Editing a minibinder against Ribonuclease M5

The target is an archaeal Ribonuclease M5, or one domain of it: MDYEQTLEELEEVLTELREENKTVPIIVEGDKDIAALRKLEMPGEIIRFNKGRSVPDFCDIIAQKHKNIILLTDWDWRGNRLCLSIKKHLENYVNCNLKYREVFTKRSICRTVEGLPSWIETLKNKIHPE

The starting minibinder is: NNKLPYGKGGLPPMSEEDVEMLKFAARFAEPAEKMPYISPQDLKETKEMIEFLEKALDEKPLTQDQYELSVEVRDKLKVIKKRALAQ

Predicted complex (target, then binder):
């Protein structure tokens, strides 16, 4: 793995994500994912999937409030299944941006949003060992 | 093979979402023999993927390619599961 190129691509994507998040909410699975995105300086709305609601009910709420979302569930088995289900339910009502998730999936050894800050720190240490 | 396209088994054929989940399981299982450490989370996901694939193989009509890949991936996942339980 080219660590420098990987870090550069991730930082470019994070910069774009911060800009878009100023006006577009990010959908995540849990509170630890919110905390991770705040460590990565996301400025905007982050909405947690509510485990007490079905996917259709959650999506109905999202569609009532938003025309655009950033879909950023974890890229493990359950997170991928949730992502596909949300996308399916929203596909005719809300623009779902999966661009950032696709880059994180390809460029991360971690499989969760929660793991991104640690992965980025690992990359920095591989490039600039102390 | 005992699974053929269209209308076989008690459940609908694989949806587009099911096919994507099969592809995910294939990518996860690819390094089966070379995984150095299998975490509790990896074991949990391995069990879920095996359950998904066994249900598909038993109850869904499958194309030849879907059948062959499902069998291959399930068998690799069973190796991962066995190694995790032996750790």
């Amino acid at each position: 793995m080219d660590y420098e190129q990987t870090l550069e691509e991730l930082e470019e994507v994070l910069t774009e994500l911060r800009e878009e998040n100023k006006t577009v909410p990010i959908i995540v699975e849990g509170d630890k994912d919110i905390a991770a995105l705040r460590k990565l300086e996301m400025p905007g709305e982050i909405i947690r999937f509510n485990k007490g609601r079905s996917v259709p009910d959650f999506c109905d709420i999202i569609a009532q409030k938003h025309k655009n979302i950033i879909l950023l569930t974890d890229w493990d088995w359950r997170g991928n299944r949730l992502c596909l289900s949300i996308k399916k339910h929203l596909e005719n009502y809300v623009n779902c941006n999966l661009k950032y998730r696709e880059v994180f999936t390809k460029r991360s050894i971690c499989r969760t949003v929660e793991g991104l800050p640690s992965w980025i720190e690992t990359l920095k240490n591989k490039i600039h060992p102390e | 093979n005992n699974k053929l396209p269209y209308g076989k088994g008690g459940l609908p054929p694989m949806s587009e979402e099911d096919v994507e989940m099969l592809k995910f399981a294939a990518r996860f299982a690819e390094p089966a023999e070379k995984m150095p450490y299998i975490s509790p989370q990896d074991l949990k996901e391995t069990k879920e993927m095996i359950e998904f694939l066994e249900k598909a193989l038993d109850e869904k009509p499958l194309t030849q390619d879907q059948y062959e890949l499902s069998v291959e991936v399930r068998d690799k996942l069973k190796v991962i599961k066995k190694r995790a339980l032996a750790q």

Every structure and effect described here is a computed prediction, not a measurement.

Are F24H and F28Q together likely to strengthen binding? In the binder's first helix, F24 rests against target D76, W77 and N80, while F28 grazes target R111.

Result: No, they are predicted to weaken it greatly, and the start remains the incumbent, the best design so far. The variant has no reliable placement on the target. Losing two hydrophobic rings is a plausible cause, though their shares cannot be separated.

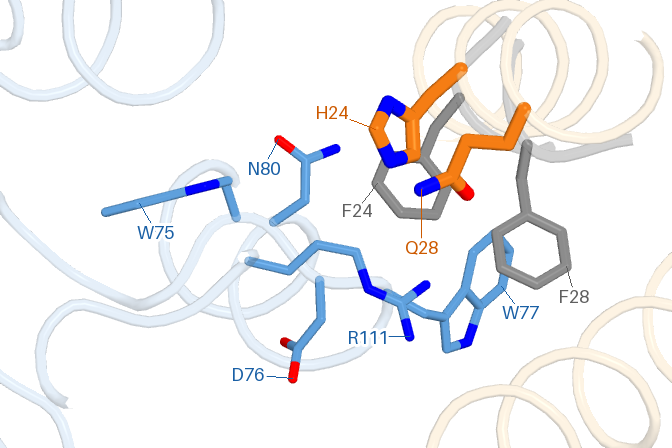
F24H and F28Q on the earlier design's pose, with old side chains gray, new ones orange, and target W75, D76, W77, N80 and R111 blue. Each close-up shows one of several predicted models, with close polar atoms joined by dashes; the description keeps to bonds found in a majority of the models.

Does pairing F24N with E48L weaken the interaction? F24 lies against target D76, W77 and N80. E48, in the binder's second helix, touches W77 and forms a salt bridge with target R78.

Result: Yes, the modelled interaction weakens sharply. No convincing complex forms, perhaps because a ring beside W77 and a charge pair vanish together.

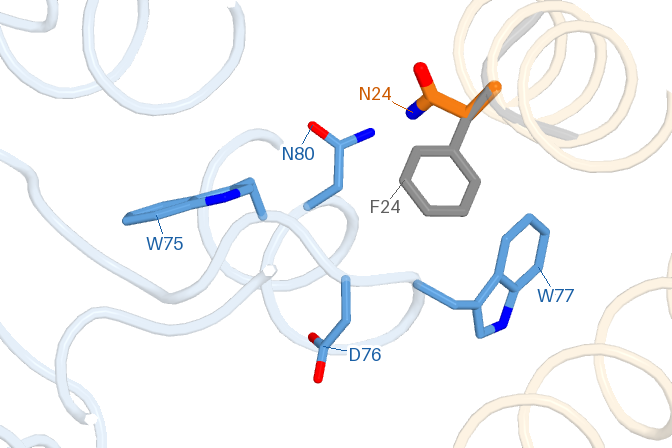
F24N on the earlier pose, near target W75, D76, W77 and N80.

Would P31E with K76R make the binder better? These positions, in its first and third helices, have no lasting contact with the target.

Result: Probably, yes, and this variant becomes the incumbent. Neither new residue steadily touches the target either, so the contacts do not explain the gain.

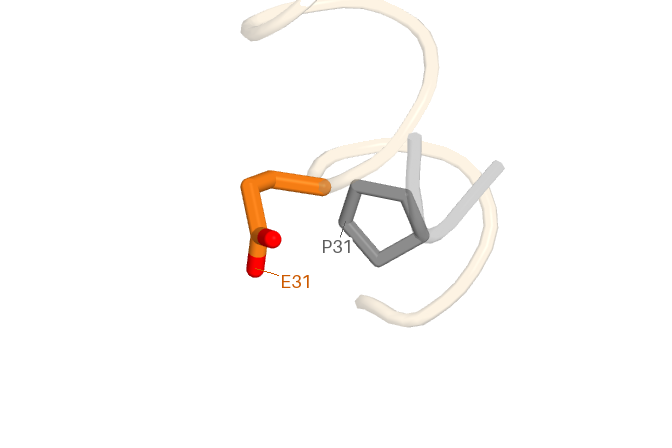
P31E, with no target residue close enough to draw.

Do F28S and K44Q give the target a stronger partner than the incumbent? Binder F28 now leans on target R111, while K44, in the second helix, has no regular partner.

Result: No, a much weaker one is predicted, with no dependable bound position. Serine may be too small to support the arginine as a ring can, but K44Q could also contribute.

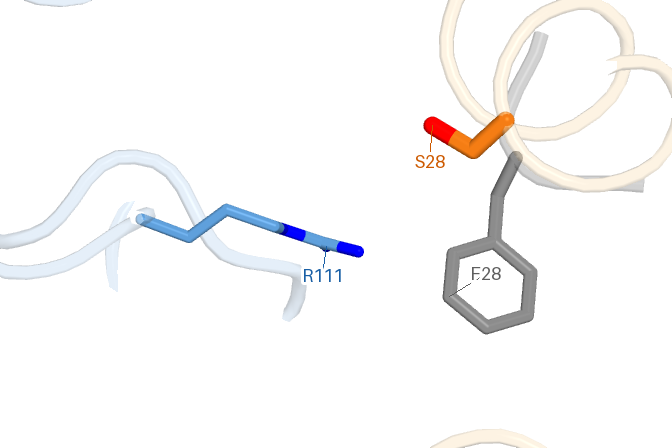
F28S on the earlier pose, near target R111.

Can I make L62P without worrying about losing binding? L62 sits in a binder loop and makes no sustained target contact.

Result: No, predicted binding drops steeply, and the placement becomes uncertain. Contacts offer no explanation, although proline restricts the backbone and might disturb how the helices fit together.

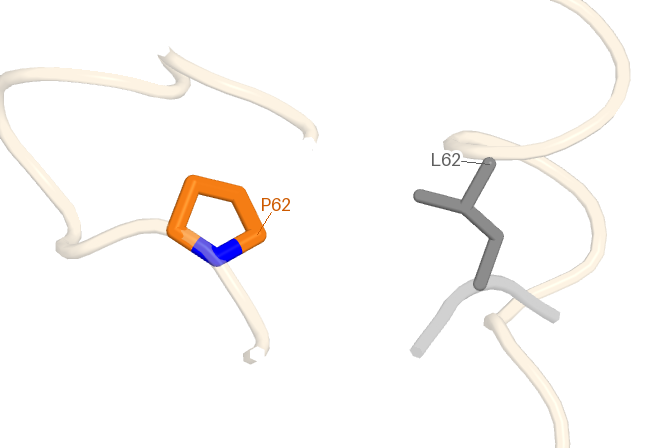
L62P on the earlier pose, with no target residue within drawing range.

Is F28Q with F52L likely to strengthen binding? Binder F28 meets target R111, and F52, in the second helix, meets target W77.

Result: No, binding is expected to fall a long way. No trustworthy arrangement emerges. Both edits remove flat aromatic faces, which suit arginine and tryptophan, and either loss could be responsible.

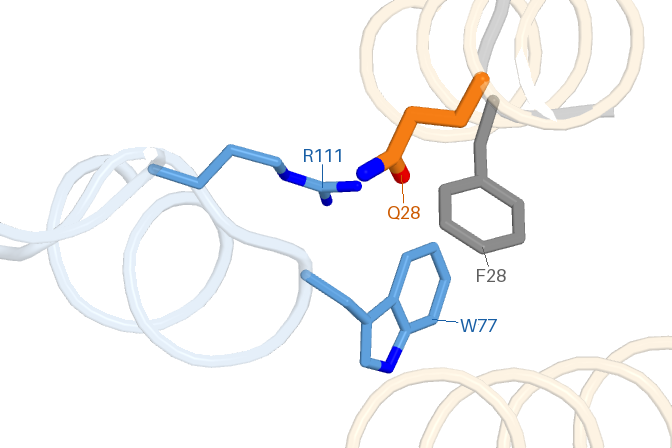
F28Q on the earlier pose, near target W77 and R111.

Do M21I and E48D weaken the interaction? M21, in the binder's first helix, nestles among target W77, N80, R81 and L84, and binder E48 touches W77.

Result: Yes, the predicted loss is large, leaving no clear binding mode. Branched isoleucine may fit poorly where flexible methionine lies, and the shorter aspartate may fall short of W77.

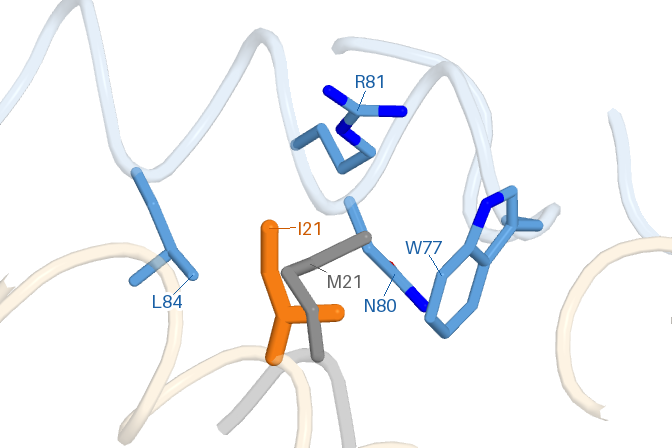
M21I among target W77, N80, R81 and L84.

Would E17L with M21S make the binder better? E17, also in the first helix, lies against target L84 and K88, next to the patch M21 covers.

Result: Probably not; it looks far worse. The binder cannot be placed with confidence. Serine likely leaves methionine's space unfilled, though the effect of E17L alone is unknown.

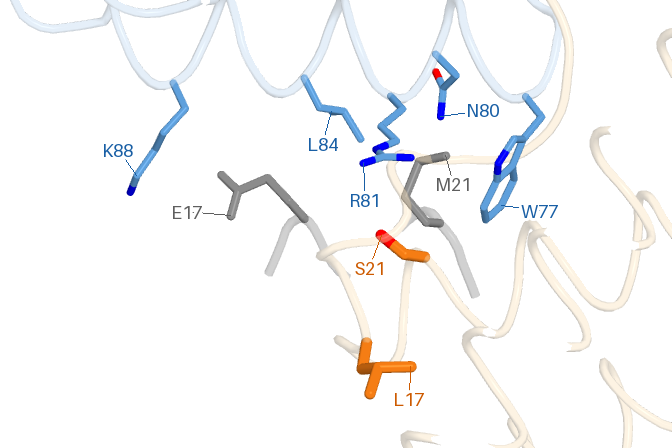
M21S and E17L on the earlier pose, near target W77, N80, R81, L84 and K88.

Do F24Y and F28Y give the target a stronger partner? Each adds a hydroxyl to a binder ring, the first against target D76, W77 and N80, the second against R111.

Result: No, a weaker one is predicted. Y24 keeps D76 and W77 and hydrogen bonds to the W77 backbone, but loses N80, while Y28 only brushes R111. The hydroxyls may shift the rings, costing more packing than the new bond repays.

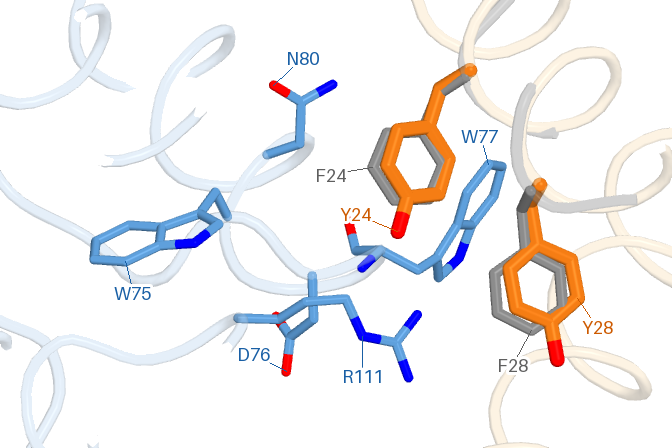
F24Y and F28Y beside target W75, D76, W77, N80 and R111.

Can I make Q41H without losing binding? Q41, in the binder's second helix, only just reaches target D76.

Result: Yes, predicted binding improves, and Q41H joins the incumbent. H41 hydrogen bonds to D76, perhaps because its rigid ring presents a donor more steadily than glutamine does. Elsewhere, binder E45 gains a hydrogen bond to the backbone of target R78, and binder E48 leaves W77.

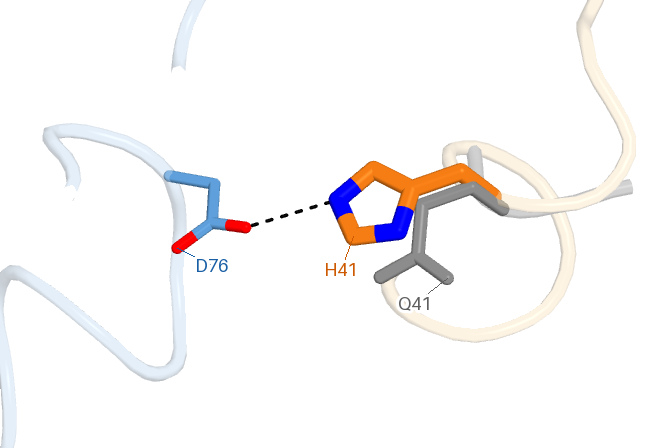
Q41H beside target D76.

Is M49L likely to strengthen binding? M49, in the binder's second helix, presses against target W77.

Result: No, it is predicted to weaken binding severely, with no well-defined complex. Leucine is also hydrophobic, so methionine's reach and flexibility seem to be what matter.

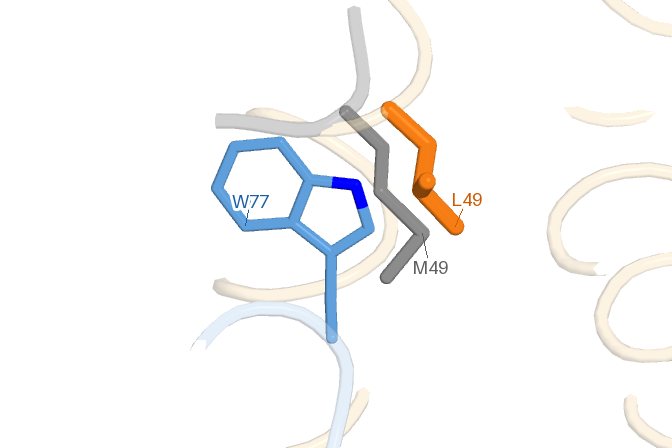
M49L beside target W77.

Does F24M alone weaken the interaction? It replaces the binder ring that spans target D76, W77 and N80.

Result: Yes, the computed interaction is far weaker. M24 retains only N80, suggesting that a slender hydrophobic chain cannot cover D76 and W77 as the broad ring does.

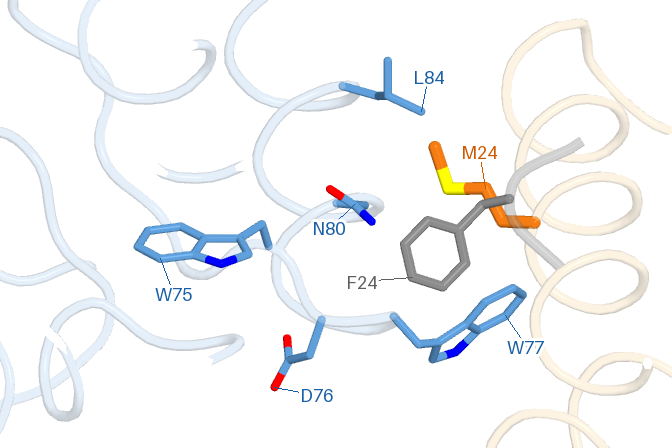
F24M near target W75, D76, W77, N80 and L84.

Would P40E with E45D make the binder better? Both sit in its second helix. P40 has no persistent target contact. E45 touches target D76 and W77, despite sharing D76's charge, and hydrogen bonds to the backbone of W77 and R78.

Result: Probably, yes, and both edits carry forward. D45 keeps the W77 packing and backbone bond but loses the R78 bond, and stays near D76 without pressing on it. Binder H41 now lies against D76 and R111, E48 regains W77, and F28 loses R111. A shorter acid may ease crowding, or removing proline may help the helix; neither edit is tested alone.

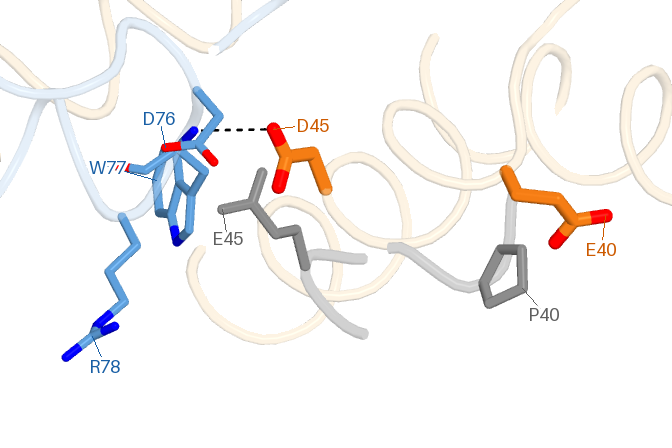
E45D and P40E, with target D76, W77 and R78.

Does F52I give the target a stronger partner than the incumbent? The ring of binder F52 sits against target W77.

Result: No, a far weaker one is expected, and its position on the target is unresolved. Isoleucine keeps the hydrophobic character, so the ring's size and flat shape probably count.

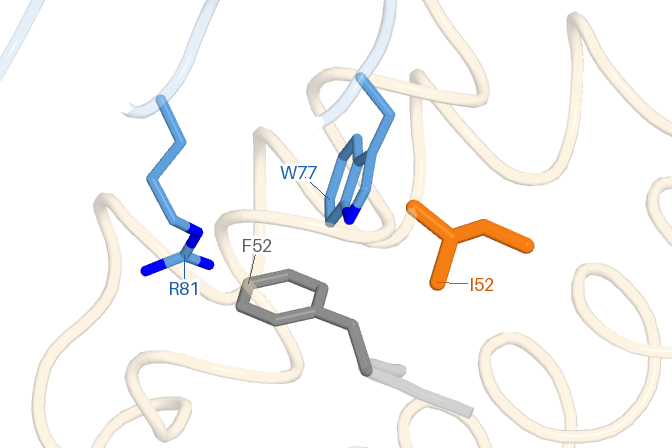
F52I on the earlier pose, near target W77 and R81.

Can I make H41Y without risking binding? Binder H41 hydrogen bonds to target D76 and nestles against both D76 and R111.

Result: No, modelled binding drops heavily. Y41 still touches and hydrogen bonds to D76, but trades R111 for target T112. The larger ring may fit poorly here, and the hydrogen bond alone appears insufficient.

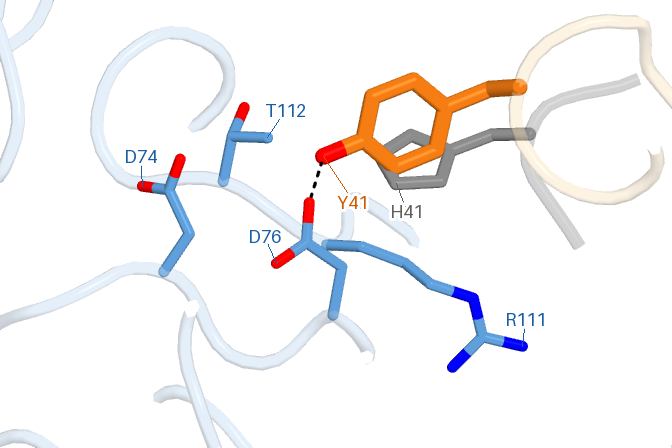
H41Y near target D74, D76, R111 and T112.

Are H41K and F52W likely to strengthen binding? Binder H41 spans target D76 and R111, while F52 flanks target W77.

Result: No, they are predicted to weaken it. K41 forms a salt bridge with D76 but lacks histidine's packing, and W52 still meets W77. Binder E20 loses contact with target L84, and D45 loses its bond to the W77 backbone. Either edit might nudge the binder out of its close fit.

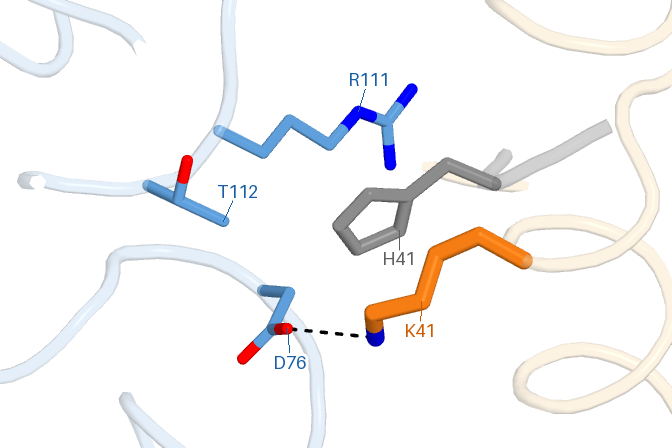
H41K near target D76, R111 and T112.

Does D45I weaken the interaction? Binder D45 sits near the like charge of target D76, touches W77 and hydrogen bonds to its backbone.

Result: Yes, the predicted interaction is much weaker. I45 contacts D76 and R111 instead of W77, and binder H41 loses R111. Isoleucine's side chain cannot accept a hydrogen bond, which likely outweighs any relief from charge repulsion.

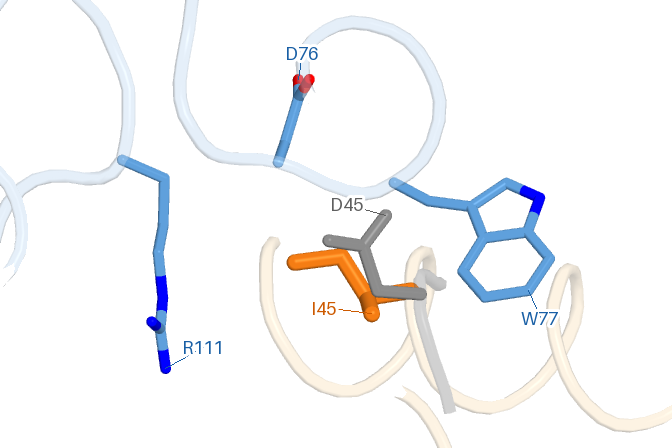
D45I beside target D76, W77 and R111.

The best design carries P31E, P40E, Q41H, E45D and K76R, and ranks far above the start, with a confidently predicted interface: NNKLPYGKGGLPPMSEEDVEMLKFAARFAEEAEKMPYISEHDLKDTKEMIEFLEKALDEKPLTQDQYELSVEVRDRLKVIKKRALAQ

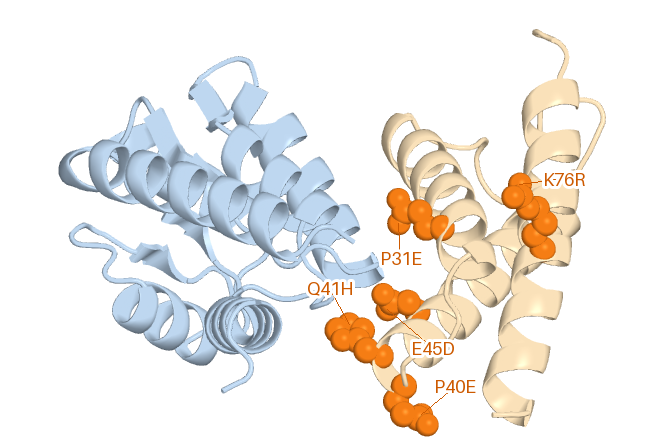
The final complex, with the target pale blue, the binder pale orange and side chains that differ from the start as orange spheres.

The predictions favor a binder that surrounds target W77 with hydrophobic side chains of particular shapes: phenylalanine at binder positions 24 and 52, and methionine at 21 and 49. Single edits support the choices at 24, 49 and 52. The case for M21, which also reaches target N80, R81 and L84, rests on paired edits, as does the case for keeping F28.

Beside that core, they favor compact polar residues: histidine at 41, to hydrogen bond with target D76 while touching R111, and an acid at 45, aspartate in the best design, to engage the W77 backbone. Binder D42 and E17 form salt bridges with target R111 and R81 respectively, while binder E17 and E20 cover L84 and E48 adds to the packing around W77. None of these four is tested alone.

The changes to avoid, going by the predictions, are swapping the core rings or methionines for small, polar or branched side chains, putting tyrosine at 41, replacing the acid at 45 with a hydrophobic residue, and placing proline at loop position 62. Around target W77, even exchanging one hydrophobic side chain for another can cost a great deal of predicted binding.